# Side-chain swaps in a nanobody against a bacterial putative esterase

The target is a putative esterase from bacteria.

Target sequence: MGHIGIEFIEKGSDFLRATLPVDQRTVQPMGILHGGASVVLAETLGSVASHLAIDDTHYAVGLEINANHIKSAREGLVTGMVTTVHLGKRTHVWDISIRNGKNQLICVSRLTMAILVVS

Starting nanobody, numbered sequentially along the chain: EVQLVESGGGLVQPGGSLRLSCAASGFLFSSGVMGWFRQAPGQEREFVAWIFLNGSLTYYSDSAKGRFTISRDNAKNTVYLQMNSLKPEDTGVYFCAKLRGYTRERGPYNSWGQGTQVTVSS

Every structure and outcome here is computed rather than measured, with each effect drawn from a comparison of predicted interfaces.

Design 1. Leu53, in the binder's CDR2 loop, rests against target His51. Is L53N likely to make the binder stickier? Result: no, it is predicted to be less sticky, and the parent sequence (the best design so far) stays. No reliable binding position emerges, perhaps because the interface, as arranged here, leans on that leucine contact.

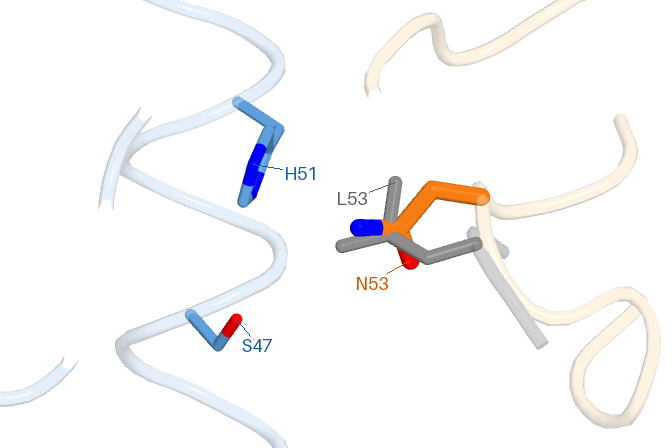
L53N near target Ser47 and His51, with the old side chain gray, the new one orange and target residues blue. Here and below, any dashes link polar atoms that lie close in one sampled model; only those that persist from model to model count as bonds in the text.

Design 2. In CDR1, binder Leu28 touches target Val118. True or false: L28T would cost the binder some binding. Result: true, predicted binding is lost. The variant's placement is uncertain, but the shorter, more polar threonine may be a poorer partner for valine.

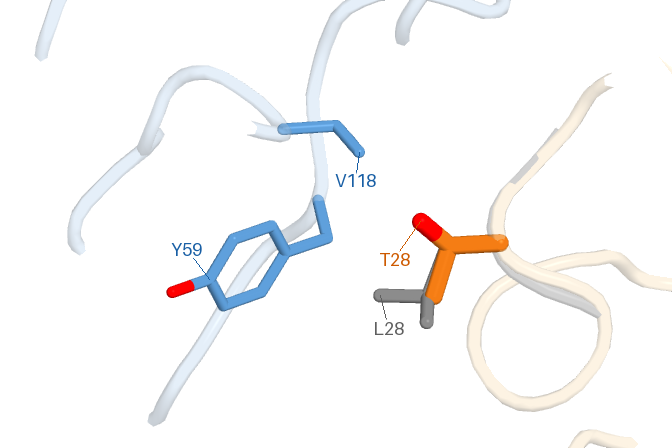
L28T laid onto the parent's pose, with target Tyr59 and Val118.

Design 3. Binder Trp50 in CDR2 lies against target Phe8 and Val48, while Ser111 in CDR3 has no lasting contact. Do W50V and S111Y leave binding intact? Result: no, they impair predicted binding. The complex is poorly defined. Valine probably cannot cover the hydrophobic patch as tryptophan does, though either swap could be responsible.

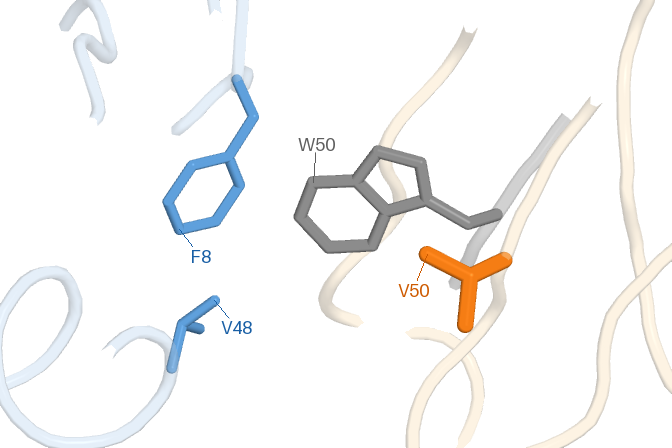
W50V beside target Phe8 and Val48.

Design 4. Binder Leu53 touches target His51. Tyr102 in CDR3 nestles among target Asp14, Leu16, Leu52, Ala53 and Trp94, and hydrogen-bonds to the target backbone. If L53M and Y102N were made, would binding suffer? Result: yes, modelled binding would suffer. No dependable pose appears. Removing a well-surrounded ring is a plausible cause, but the methionine may contribute.

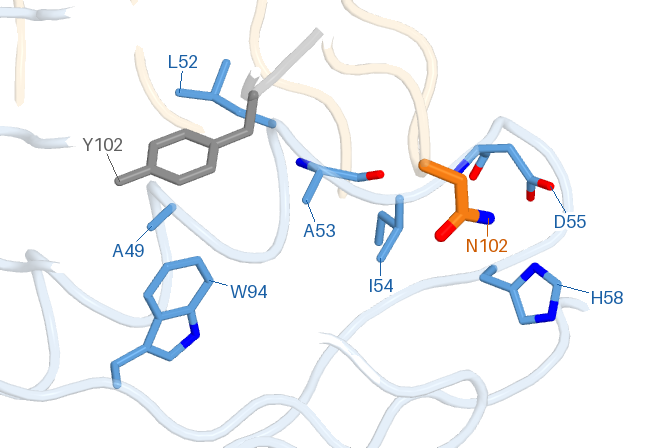
Y102N laid onto the parent's pose, with target residues including Ala49, Leu52, Ala53 and Trp94.

Design 5. Binder Val33 in CDR1 meets target His51 and Leu52, and Glu105 in CDR3 meets target Leu87. Do V33I and E105F cost us anything? Result: no cost; predicted binding roughly holds, and the parent sequence stays. Ile33 also reaches target Val48, but Phe105 finds no steady partner and binder Thr103 slips off target Ser13. The gains and losses may cancel.

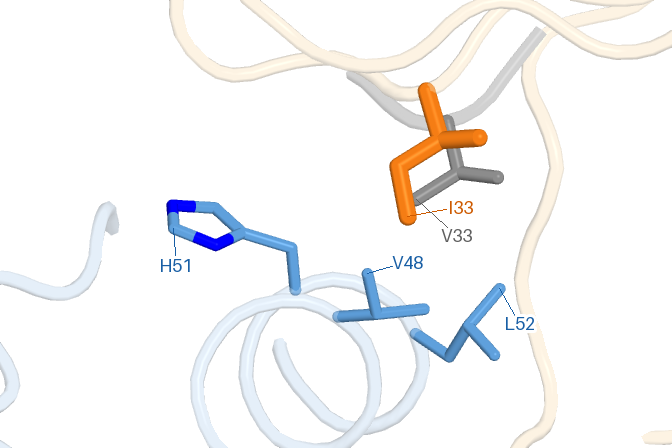
V33I with target Val48, His51 and Leu52.

Design 6. In CDR2, binder Phe52 contacts target Ser47, Val48 and His51, while binder Leu57 contacts target Ile6, Phe8 and Thr44. Will the target be bound less tightly after F52L and L57W? Result: yes, less tightly in the prediction. Tryptophan may be too bulky here, though an unreliable pose and paired swaps leave the cause open.

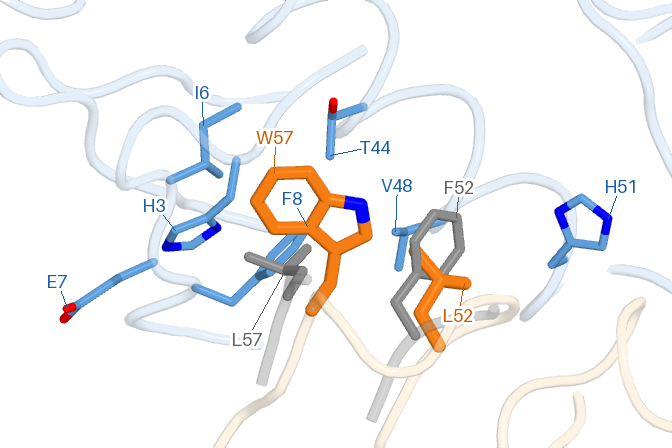
F52L and L57W among target residues including Ile6, Phe8, Thr44, Val48 and His51.

Design 7. Binder Leu57 and its CDR2 neighbor Tyr59 both touch target Phe8, and the tyrosine also meets target Ile9. Are L57A and Y59M likely to make the binder stickier? Result: yes, it is predicted to be stickier, and this becomes the parent sequence. Ala57 keeps only the Phe8 contact, while Met59 runs along the target strand through Phe8, Ile9, Glu10 and Lys11. Binder Thr103 loosens from target Ser13. Flexible methionine may follow the strand better than a rigid ring, and alanine may give it room to settle.

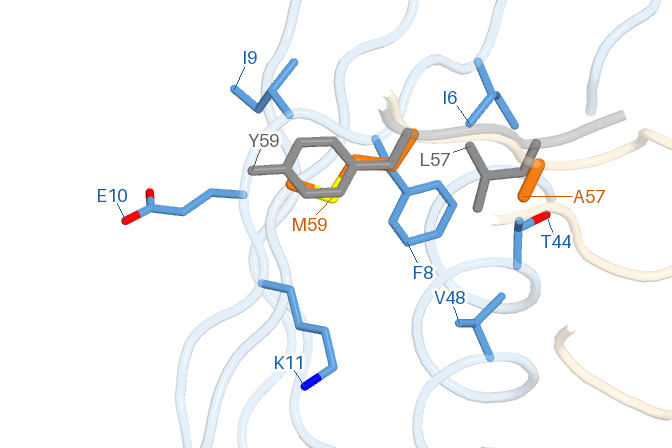
L57A and Y59M with target residues including Phe8, Ile9, Glu10 and Lys11.

Design 8. Binder Ala57 touches target Phe8. Binder Tyr102 occupies a largely hydrophobic pocket, hydrogen-bonding to the backbone of target Asp14, Phe15 and Val82. True or false: A57R with Y102W would cost some binding. Result: true, computed binding is lost. Arg57 adds a hydrogen bond to target Thr44. Trp102 keeps the pocket contacts but trades those backbone bonds for one to target Thr84. Either larger side chain may fit less comfortably despite its new bond.

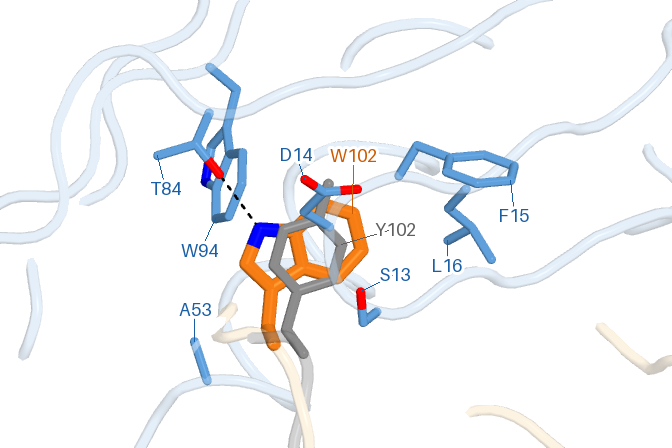
Y102W with target residues including Asp14, Phe15, Thr84 and Trp94.

Design 9. Binder Gly55 in CDR2 has no regular target partner, while binder Tyr102 sits in its pocket by target Trp94. Do G55R and Y102W leave binding intact? Result: no, they severely impair predicted binding, leaving no trustworthy pose. Both designs with Trp102 fall behind, suggesting an oversized ring, but losing glycine could also strain CDR2.

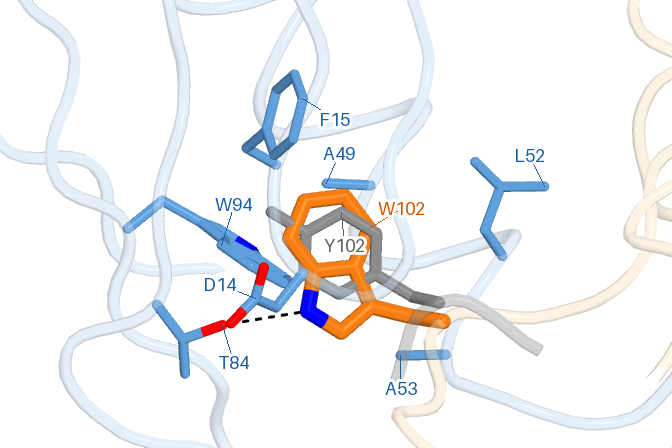
Y102W with target residues including Ala49, Leu52, Ala53 and Trp94.

Design 10. In CDR3, binder Arg100 forms a salt bridge with target Asp56, and binder Arg104 only grazes target Ser13. If R100I and R104K were made, would binding suffer? Result: yes, predicted binding would suffer greatly. The binder cannot be placed with confidence. Lysine preserves a positive charge and isoleucine does not, making the salt bridge the likelier explanation.

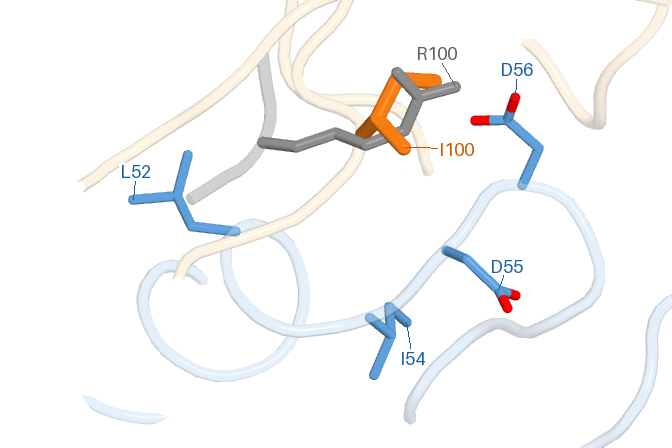
R100I laid onto the parent's pose, with target Leu52, Ile54, Asp55 and Asp56.

Design 11. Binder Gly101 in CDR3 shares a backbone hydrogen bond with target Leu52, and binder Thr103 brushes target Ser13. Do G101Y and T103S cost us anything? Result: yes, much of the modelled binding is lost. No clear pose remains. Where two backbones approach this closely, there may be no space for a tyrosine.

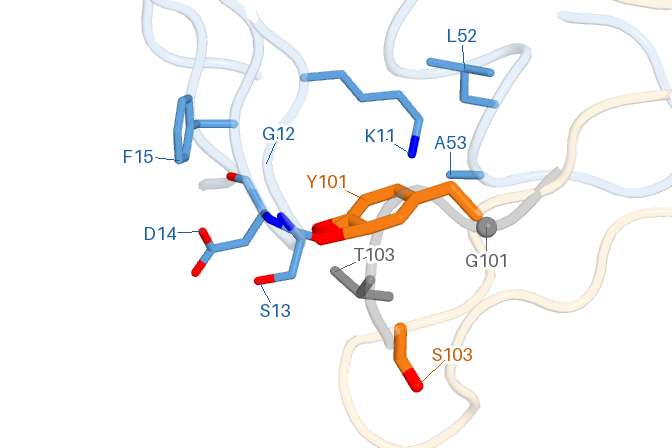
G101Y and T103S with target residues including Ser13, Asp14, Leu52 and Ala53.

Design 12. The same binder positions, facing target Leu52 and Ser13, now take G101V and T103H. Will the target be bound less tightly? Result: yes, far less tightly by prediction, again without a settled pose. Even valine may crowd the backbone or resist a turn that glycine allows, although histidine could share the blame.

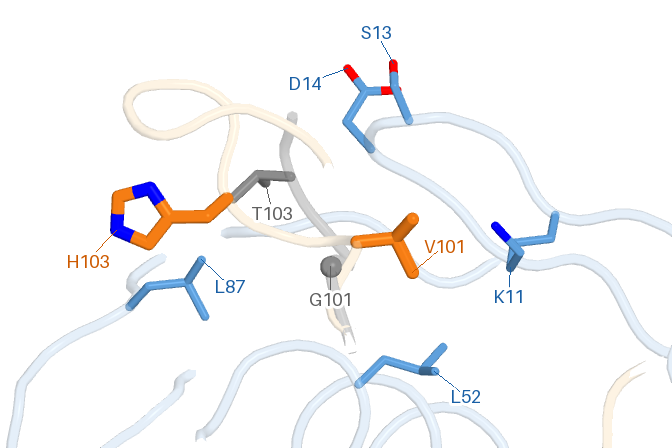
G101V and T103H with target Lys11, Ser13, Asp14, Leu52 and Leu87.

Design 13. Binder Met59 follows the target strand from Phe8 to Lys11, and binder Gly101 bonds to target Leu52. Are M59Y and G101I likely to make the binder stickier? Result: no, it is expected to be far less sticky. Its position is unresolved. Restoring tyrosine may hurt, but every design replacing Gly101 drops sharply, which points toward the glycine without isolating it.

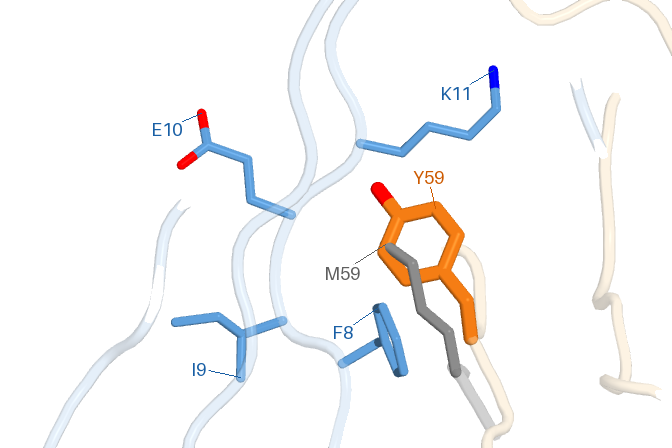
M59Y beside target Phe8, Ile9, Glu10 and Lys11.

Design 14. Binder Met59, lying along that same strand, now changes alone. True or false: M59L would cost some binding. Result: true, predicted binding is lost. Leu59 holds target Phe8 and Ile9 but misses Glu10 and Lys11. The salt bridge from binder Lys65 to target Glu7 also disappears, as do binder Tyr102's bonds to the backbone of target Asp14 and Phe15. Methionine's unbranched reach seems to matter beyond its hydrophobicity.

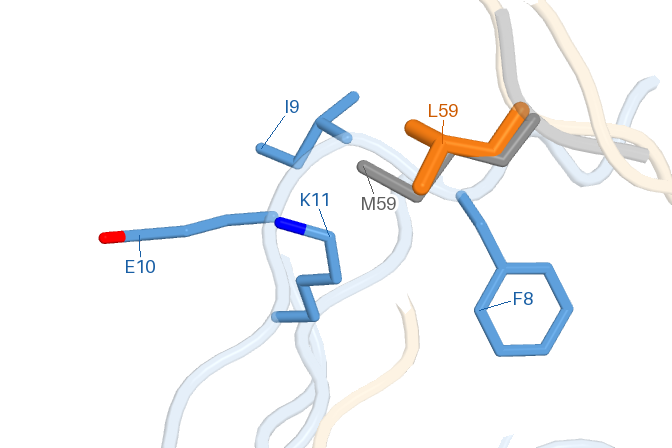
M59L beside target Phe8, Ile9, Glu10 and Lys11.

Design 15. In the current parent sequence, binder Leu53 no longer touches the target consistently. Does L53N leave binding intact? Result: yes, and it greatly improves predicted binding, so the swap is kept. Asn53 has no steady contact either, but binder Thr103 gains a backbone hydrogen bond with target Ser13. Local contacts do not explain the gain, though a polar residue may suit an exposed spot. The same swap hurts in design 1, so its effect depends on the changes at binder positions 57 and 59.

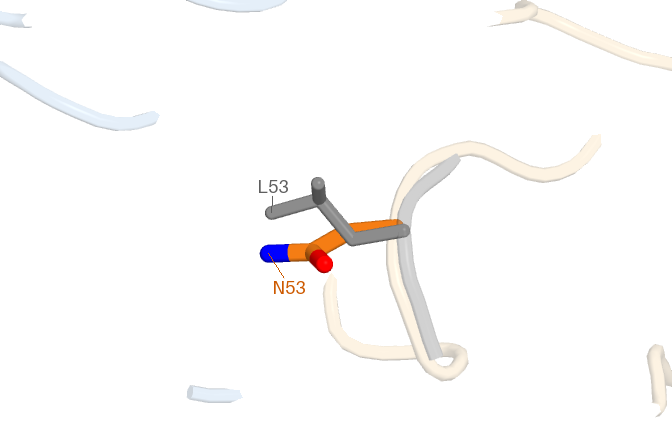
L53N, with no target residue near enough to draw.

Design 16. Binder Phe52 rests on target Val48 and His51, and binder Tyr102 fills its pocket while bonding to the target backbone. If F52D and Y102F were made, would binding suffer? Result: no, predicted binding would improve greatly, giving a new parent sequence. Asp52 touches only Val48. Phe102 loses tyrosine's hydrogen bonds but keeps most pocket contacts, and its backbone bonds to target Ser13. In CDR1, Leu28 and Ser31 gain hydrogen bonds to the backbone of target Asp56 and His58, respectively, and Ser31 meets target Tyr59. Binder Thr58 and Thr103 lose their backbone bonds to target Phe8 and Ser13. The binder appears to reseat itself, and neither swap can take sole credit.

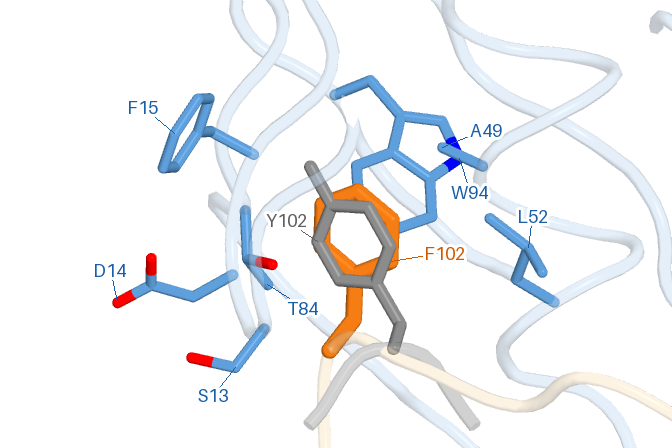
Y102F with target residues including Ser13, Phe15, Leu52 and Trp94.

Design 17. Binder Trp50 covers target Phe8 and Val48, and Lys98 in CDR3 forms a salt bridge with target Asp56. Do W50A and K98N cost us anything? Result: yes, a great deal of predicted binding is lost, and the parent sequence stays. No convincing pose survives, plausibly because a broad hydrophobic contact and a charge pair vanish together.

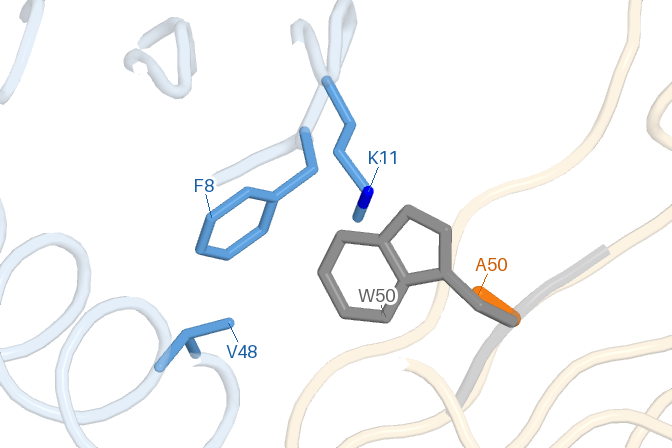
W50A laid onto the parent's pose, with target Phe8, Lys11 and Val48.

The best overall is design 16, which carries F52D, L53N, L57A, Y59M and Y102F and is predicted to bind far better than the start.

Final sequence: EVQLVESGGGLVQPGGSLRLSCAASGFLFSSGVMGWFRQAPGQEREFVAWIDNNGSATMYSDSAKGRFTISRDNAKNTVYLQMNSLKPEDTGVYFCAKLRGFTRERGPYNSWGQGTQVTVSS

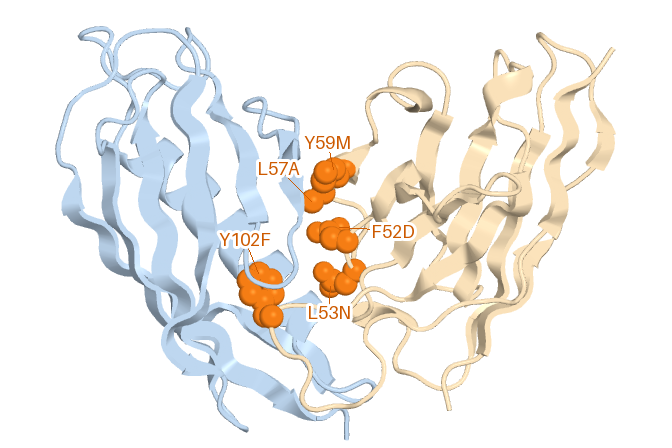
The final complex, with the target pale blue, the binder pale orange and side chains that differ from the start as orange spheres.

What does this target want from a binder? In CDR3, the predictions favor a single aromatic ring at position 102, phenylalanine in the best design, seated among target Phe15, Leu16, Ala49, Leu52 and Trp94. They also favor glycine at 101 against the backbone of target Leu52, and positive charges at 98 and 100 facing target Asp56.

In CDR2, they favor tryptophan at 50 over target Phe8 and Val48, and a small residue at 57 paired with methionine at 59 along the target strand. With that pair present, polar residues suit positions 52 and 53, and Asn53 touches target His51 in the final model. In CDR1, leucine at 28 is preferred to threonine beside target Val118.

The predictions argue against shortening binder Met59 to leucine. They also discourage adding a side chain at 101, placing asparagine or tryptophan at 102, shrinking Trp50, putting bulk at 57 or removing the charges at 98 and 100, although these warnings rest on paired swaps and are less certain for any one position.